# Reading a minibinder's interface with a UpxY antiterminator

The surface this binder covers is a short helix and the loop that follows it, where leucine and tyrosine side chains lie among charged groups and exposed backbone. It belongs to a UpxY family transcription antiterminator from Chitinophagaceae, and the sequence shown may be one domain of that protein.

Target: MSISVNGWYVVYTKPRHEKKVAAFLSTLNIVNFLPTARILRAWKDRKKFIDAPLFPSYLFIYLEDLETYYRVLSLEAVLYYVKTGKEVVKVKEDVIHSIRLVTQQTSNIDIEVSDDYFLPGKQLMIKDGILCGLVCEVVEVKGERKFLVRVNMLQKNILVAVSGEYLDSIAL

Starting binder, 63 residues: SEFEKMERKINKLIKKIKSKKVRKRSRKYLKEGNLAPLFKLMYKHLDEENRKKALKTFSAFFQ

The two are predicted to dock like this:
């Protein structure tokens, strides 16, 4: 019985090797995605923005065949493929797309990663505005409505805070 | 069978590993069918020539 490898996967890398692995895979024409968030970091007597991995040690990769699967696994800095139970997890394309949408926006959008539990709610797709195409749920956190993007294979959620002006401008 | 052919090739490669302890652990992974950790362990302890053979062997099994 043949196994179809095609799809998105997640690898766990050595700590602080995410960018190195991503860059190396790109030189091999292996499609990968390292989501980052811009954070403000103290640097001597001033502040500096840096891009930090949104999910430390995790890297998304797109596999087309079993040879690429093992080539990636052969890298010393790649420790393992993320599993659910005993099976290596495939990440749905809409999850990858949603993460791209929220991490590539710099205005009117603050994001935060949370491992808090949120009851399953109604899933919807944003039809308008800068987040058009986002698959999410609407939740209330500390009295504020936020979009929730579930990244279940990592047991994480992305909470997206948007301005009241943005919320008023779109159809939900 | 294709699995038996793969198993023979993997066993030949395991014999190229200098450490007796690593060879025993590799054979355990093979018996358990734990191919990903088997490959990772073997690749770490094989010389360059045999690393290429391991990659080819593991990649060909599921085509």
């Amino acid at each position: 019985m043949s196994i179809s490898v095609n799809g998105w996967y997640v690898v766990y890398t050595k700590p602080r090797h995410e960018k190195k692995v991503a860059a190396f895979l790109s030189t091999l024409n292996i499609v990968n995605f390292l989501p980052t968030a811009r954070i403000l970091r103290a640097w001597k007597d001033r502040k500096k923005f840096i891009d930090a991995p949104l999910f430390p040690s995790y890297l998304f990769i797109y596999l087309e065949d079993l040879e690429t699967y093992y080539r990636v696994l052969s890298l010393e800095a790649v420790l393992y493929y993320v599993k659910t139970g005993k099976e290596v997890v495939k990440v749905k394309e809409d999850v990858i797309h949603s993460i791209r949408l929220v991490t590539q926006q710099t205005s009117n959008i603050d994001i935060e990663v949370s491992d808090d539990y949120f009851l399953p709610g109604k899933q919807l797709m944003i039809k308008d505005g800068i987040l058009c195409g986002l698959v999410c749920e609407v939740v209330e956190v500390k009295g504020e409505r936020k979009f929730l993007v579930r990244v279940n294979m990592l047991q994480k959620n992305i909470l997206v805070a948007v301005s009241g002006e943005y919320l008023d401008s779109i159809a939900l | 069978s294709e699995f038996e052919k793969m198993e023979r090739k993997i066993n030949k490669l395991i014999k190229k590993i200098k450490s007796k302890k690593v060879r025993k652990r590799s054979r355990k992974y093979l018996k358990e069918g734990n191919l990903a950790p088997l490959f990772k362990l073997m690749y770490k302890h094989l010389d360059e020539e045999n690393r290429k053979k391991a990659l080819k062997t593991f990649s060909a099994f599921f085509q």

The binder's third helix sets F39 against target Y70, L73 and S74, and Y43 against target S74, while its K40 hydrogen bonds to the target backbone. From the fourth helix, L55, F58 and S59 together cover target E67, Y70 and R71. In the binder's tail, F62 rests on target L66.

Every structure and outcome here reflects a computational model's view of the interface, not a laboratory measurement. Each trial is built on and compared with the best design so far, called the working design.

## Trial 1: G to Q at position 33, N to D at position 34

Does this variant show enhanced predicted affinity over the starting binder?

Prediction: Yes, greatly enhanced. Neither original loop residue holds a steady contact, nor does Q33, but D34 forms a salt bridge with target K83. Charge pairing may explain the gain, though neither edit is tested alone. Both enter the working design.

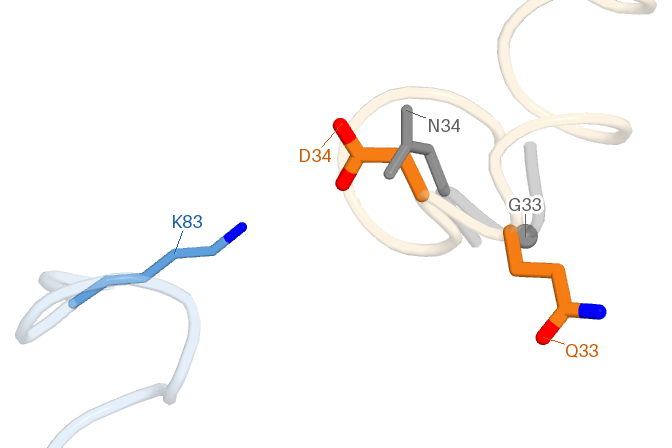
G to Q at position 33 and N to D at position 34 near target K83, with old side chains gray, new ones orange and target residues blue. Here and below, any dashes link polar atoms that lie close in one sampled model; a bond that most other predictions lack is treated as absent in the text.

## Trial 2: L to V at position 35, F to H at position 39

Does this pair weaken or strengthen modelled binding?

Prediction: It weakens binding sharply. Binder L35 only grazes target Y70, whereas F39 lies against target Y70, L73 and S74. The variant cannot be placed reliably. Polar histidine may suit this largely nonpolar patch poorly, but valine, which is less favorable in helices, could contribute.

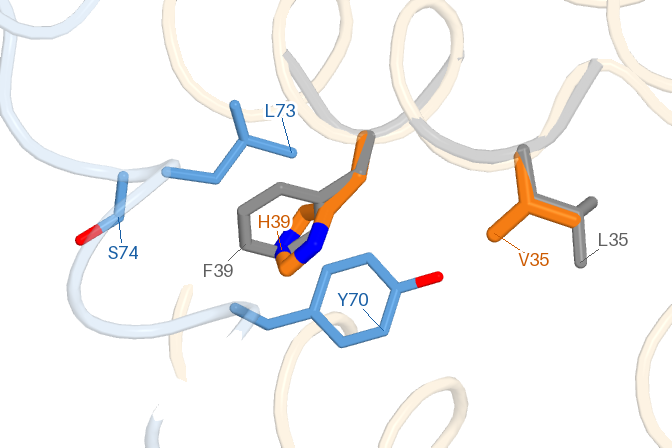
L to V at position 35 and F to H at position 39, overlaid on the earlier pose beside target Y70, L73 and S74.

## Trial 3: K to Y at position 40, S to Y at position 59

Suppose both tyrosines were present. Would we expect a poorer binder?

Prediction: Yes, a much poorer one. Binder K40 hydrogen bonds to the backbone of target L73, L75 and V78, and S59 sits against target E67. No dependable pose emerges. Tyrosine cannot reproduce lysine's multiple donor bonds, and either ring might crowd the interface.

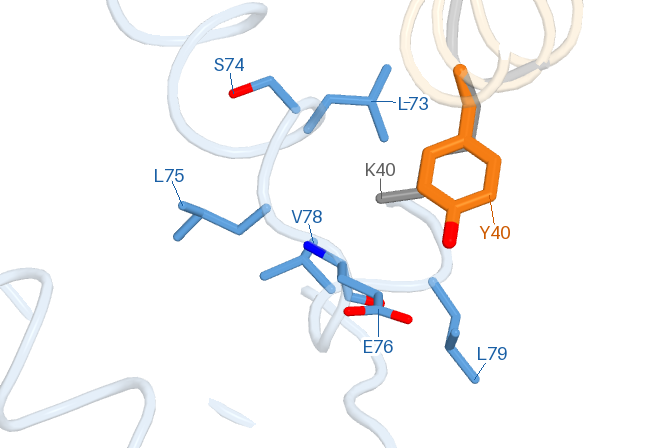
K to Y at position 40, overlaid on the earlier pose near target L73, L75 and V78.

## Trial 4: F to W at position 39, F to I at position 58

Are these gain-of-affinity edits in the model?

Prediction: No, they greatly reduce affinity. Both binder phenylalanines lean on target Y70, and the variant's placement is uncertain. Enlarging one ring while removing the other plausibly spoils the fit around that tyrosine.

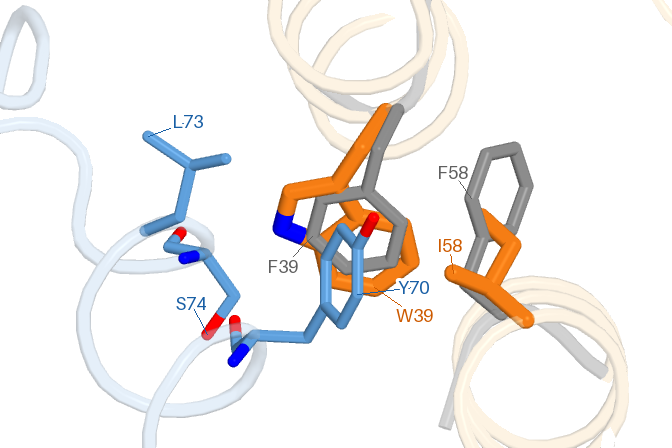
F to W at position 39 and F to I at position 58, superimposed on the earlier pose with target Y70, L73 and S74.

## Trial 5: Y to R at position 43

Is computed affinity enhanced over the working design?

Prediction: No, it is greatly diminished. Binder Y43 covers target S74, and with arginine the model finds no convincing arrangement. This lone edit suggests that a flexible, charged chain cannot replace the ring's broad face.

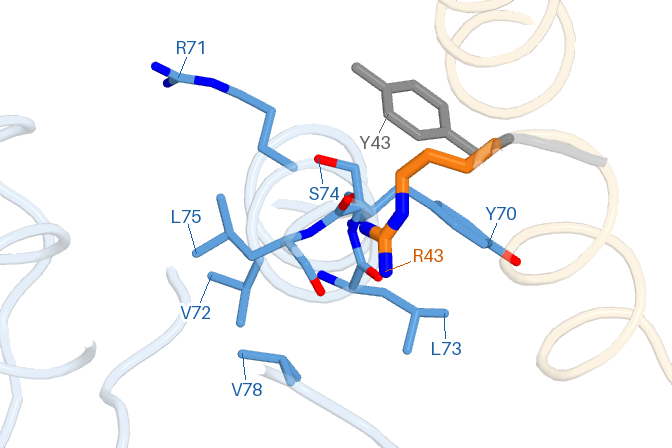
Y to R at position 43, overlaid on the earlier pose around target S74.

## Trial 6: Y to N at position 43, L to W at position 55

Do these edits weaken or strengthen predicted binding?

Prediction: They weaken it severely. Binder Y43 meets target S74, and L55 nestles against target Y70 and R71. The replacements' contacts cannot be trusted. Asparagine may be too short, tryptophan too bulky, or both.

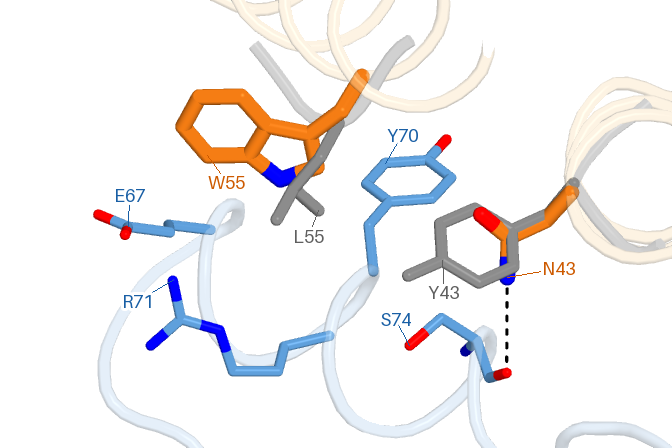
Y to N at position 43 and L to W at position 55, with target E67, Y70, R71 and S74.

## Trial 7: L to Q at position 55

With glutamine here, would the modelled binder be poorer?

Prediction: Yes, far poorer. Leucine's packing against target Y70 and R71 gives way to an unresolved pose. Glutamine is similar in size, so its polar amide is the likely difficulty beside a ring and arginine's hydrocarbon stem.

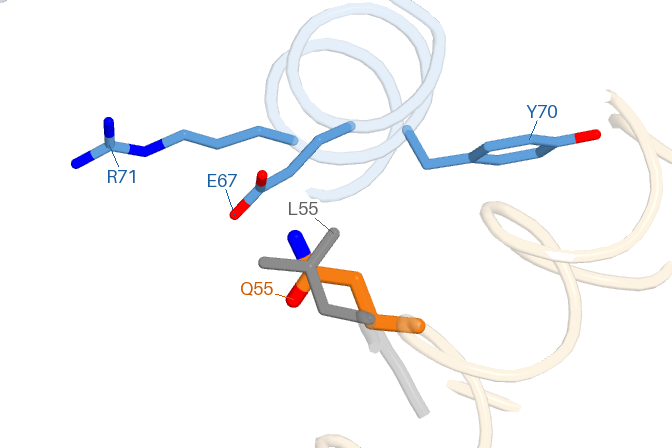
L to Q at position 55, with target E67, Y70 and R71.

## Trial 8: A to W at position 36, S to L at position 59

Does this pair bring a computed gain of affinity?

Prediction: No, a large loss. Binder A36 brushes target Y69 and L73, while S59 adjoins target E67. With both enlarged, the binder has no reliable placement. Crowding is plausible, but could arise at either site.

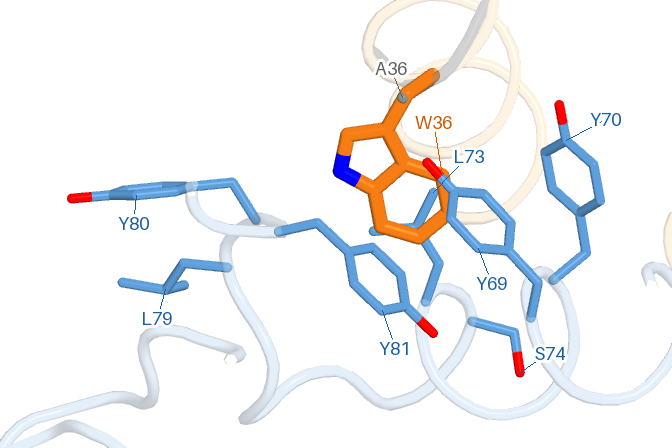
A to W at position 36, superimposed on the earlier pose near target Y69, L73, Y80 and Y81.

## Trial 9: H to N at position 45

Does this variant show enhanced affinity in the model?

Prediction: No, diminished. Neither residue at this third-helix position steadily touches the target, so the contacts do not explain the decline. The working design still carries only the edits from trial 1.

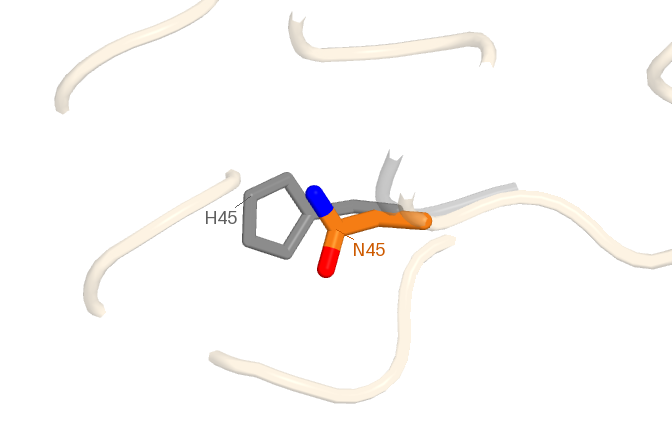
H to N at position 45, with no target residue close enough to draw.

## Trial 10: F to P at position 62

Does proline weaken or strengthen predicted binding?

Prediction: It strengthens it. Binder F62 rests on target L66, whereas P62 makes no lasting contact. Neighboring Q63 gains a hydrogen bond to target Y70, while D34 loses its salt bridge to target K83. Proline restricts the backbone and may thereby orient the tail favorably. It joins the working design.

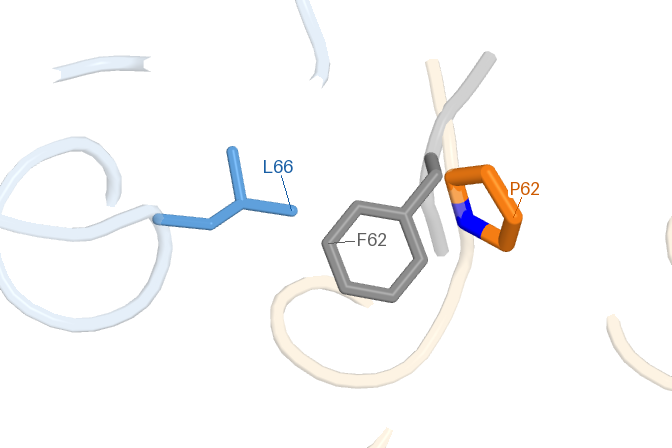
F to P at position 62, beside target L66.

## Trial 11: K to I at position 40, Y to H at position 43

Suppose both edits were made. Would the predicted binder be poorer?

Prediction: Yes, much poorer. Binder I40 still meets target L73, H43 still meets target S74, and L55 adds contact with target E67. However, isoleucine's side chain cannot make lysine's hydrogen bonds to the target backbone. Their loss is a likely cause, although histidine may share responsibility.

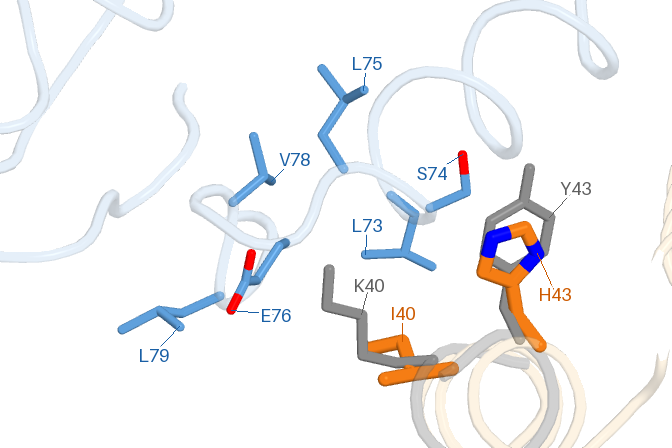
K to I at position 40 and Y to H at position 43, with target L73, S74, L75 and V78.

## Trial 12: K to R at position 5

Is this a gain-of-affinity edit in the model?

Prediction: No, affinity is essentially unchanged. The edit preserves a positive charge in the binder's first helix, where neither residue engages the target. Binder D34 regains its bridge to target K83 without evident benefit. The working design keeps lysine.

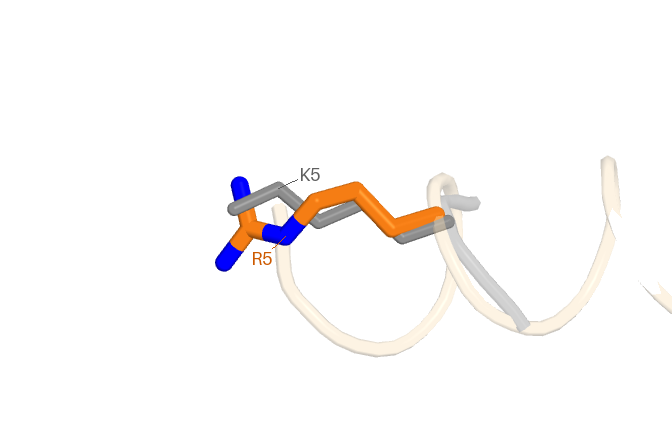
K to R at position 5, with no target residue within drawing range.

## Trial 13: K to Y at position 40

Does this edit alone enhance predicted affinity?

Prediction: No, it greatly diminishes it. Lysine's ammonium group suits the backbone carbonyls of target L73, L75 and V78, while tyrosine yields no trustworthy pose. This edit could therefore have been enough to cause the loss in trial 3.

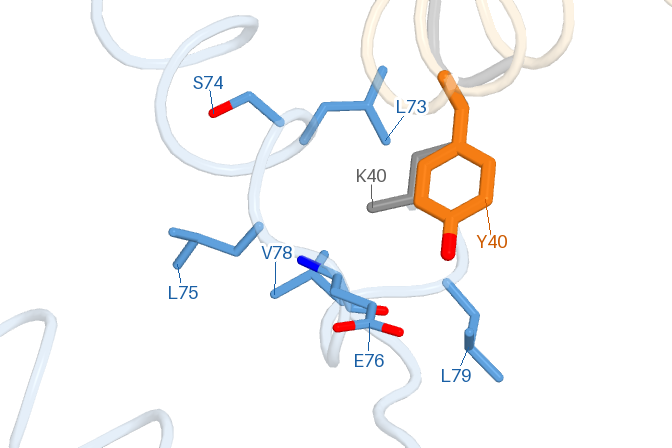
K to Y at position 40, placed on the earlier pose beside target L73, L75 and V78.

## Trial 14: F to L at position 39, K to L at position 40

Do two leucines weaken or strengthen computed binding?

Prediction: They weaken it greatly, and the binder's position becomes uncertain. The edits remove both the ring against target Y70, L73 and S74 and the donor to the target backbone. Hydrophobicity alone appears insufficient for this pair.

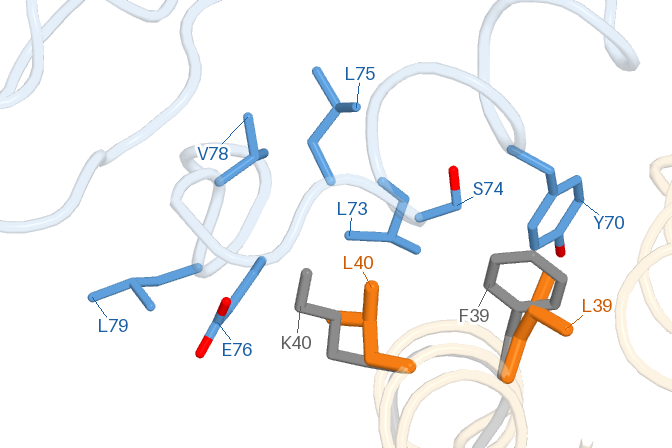
F to L at position 39 and K to L at position 40, overlaid on the earlier pose near target Y70, L73 and V78.

## Trial 15: L to V at position 55

Suppose valine were present. Would we expect a poorer binder?

Prediction: No, one about as good as before. Leucine lies against target Y70 and R71, while valine only skims target E67 and R71. Together with trial 7, this suggests that nonpolar character matters more here than extensive packing. Leucine stays.

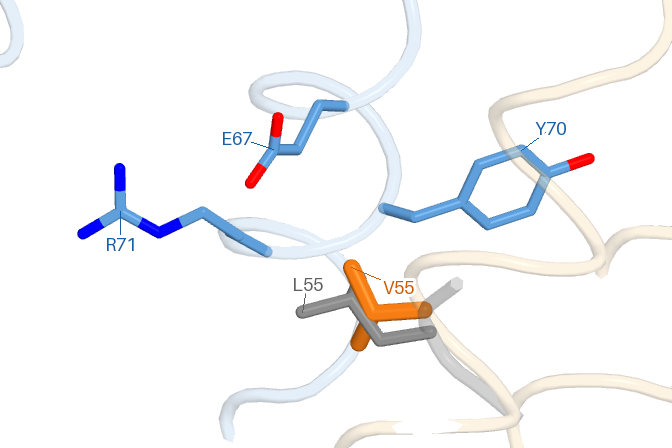
L to V at position 55, with target E67, Y70 and R71.

## Trial 16: F to A at position 58, S to T at position 59

Do these edits bring a predicted gain of affinity?

Prediction: No, affinity falls steeply. Binder position 58 keeps contact with target Y70, and position 59 with target E67. Yet alanine offers far less surface than phenylalanine, and threonine adds a branch within the helix. Either could account for the fall.

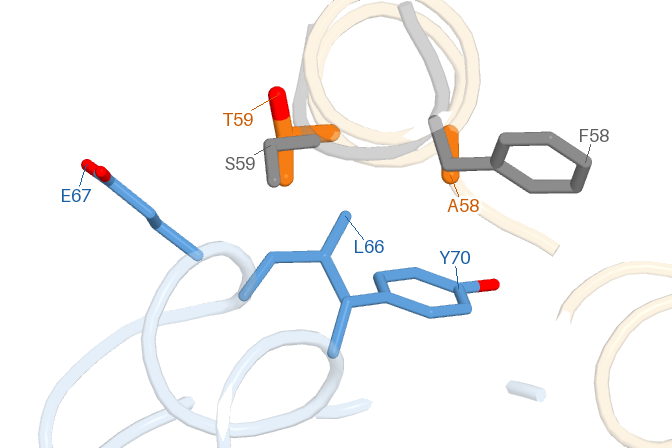
F to A at position 58 and S to T at position 59, with target L66, E67 and Y70.

## Trial 17: L to E at position 55, Q to L at position 63

Is modelled affinity enhanced over the working design?

Prediction: No, it is greatly diminished. Binder E55 loses leucine's packing against target Y70 and R71 and merely grazes target S74. Binder L63 keeps contact with target L66 and adds Y69, but lacks glutamine's hydrogen bond to target Y70. Both the new charge and the missing bond may matter.

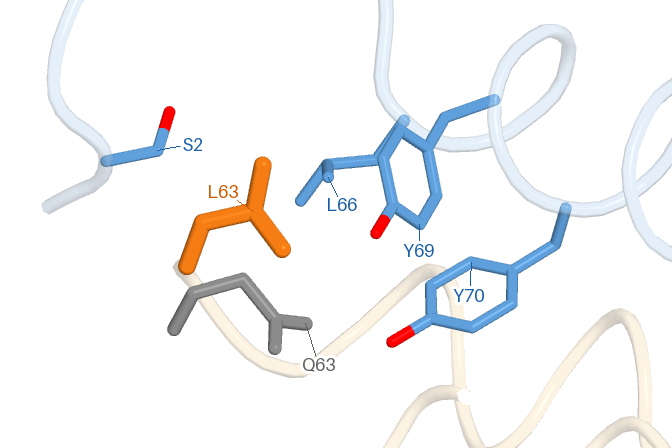
Q to L at position 63, with target S2, L66, Y69 and Y70.

## Trial 18: A to M at position 36

Does methionine weaken or strengthen predicted binding?

Prediction: Neither; it holds about steady. Alanine lightly touches target Y69 and L73, whereas methionine reaches target L73, Y80, Y81, K83 and V88. Binder D34 also recovers its bridge to target K83. The cost of ordering a flexible chain may offset the extra contact. Alanine stays.

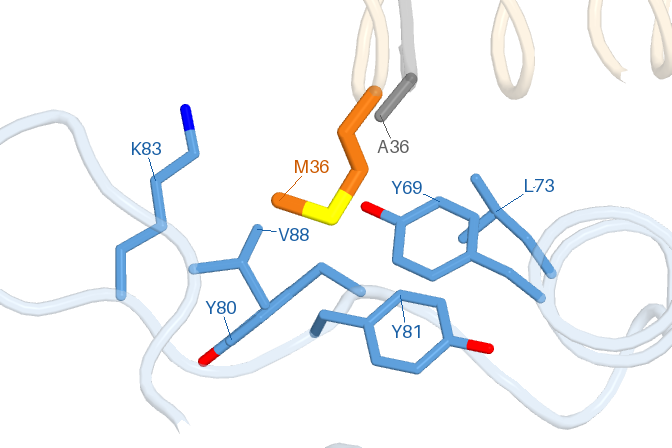
A to M at position 36, among target Y69, L73, Y80, Y81, K83 and V88.

## Trial 19: S to N at position 59, F to Y at position 61

With both edits present, would the modelled binder be poorer?

Prediction: Yes, far poorer. Binder N59 remains against target E67, and Y61 brushes target M1 as well as L66, which phenylalanine already grazes. Binder Q63 loses its hydrogen bond to target Y70, suggesting that one or both edits disturb the tail. Neither is kept.

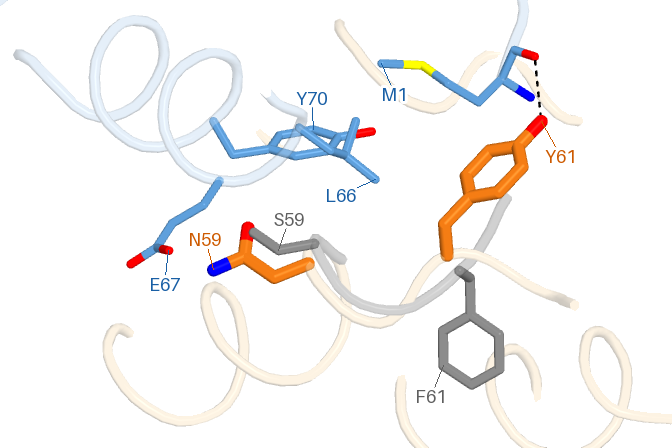
S to N at position 59 and F to Y at position 61, with target M1, L66, E67 and Y70.

## The resulting design

The best design comes from trial 10 and carries G to Q at position 33, N to D at position 34 and F to P at position 62. Its predicted binding is far better than the starting binder's, and its interface is modelled with confidence.

Final binder: SEFEKMERKINKLIKKIKSKKVRKRSRKYLKEQDLAPLFKLMYKHLDEENRKKALKTFSAFPQ

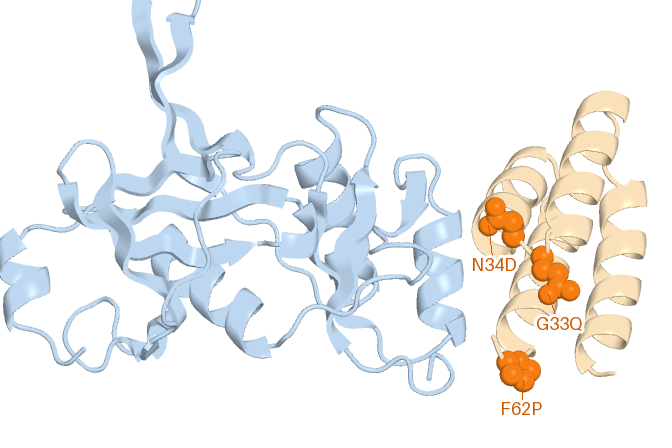
The final complex, with the target pale blue, the binder pale orange and side chains that differ from the start as orange spheres.

## What this target wants from a binder

The predictions favor nonpolar packing around target Y70, L73 and S74, secured by hydrogen bonds. Single edits give the clearest support for lysine at binder position 40, reaching the target backbone, tyrosine at 43, and a modest aliphatic side chain at 55, either leucine or valine. Phenylalanines at 39 and 58 and a small serine at 59 also appear favored, though that evidence comes only from paired edits.

At the binder's edges, the predictions favor Q33 with D34, although the salt bridge comes and goes, and P62 with a Q63 that hydrogen bonds to target Y70. They argue against replacing binder K40, Y43 or H45, putting polar groups at 55, or counting on extra contact at 36 to improve affinity.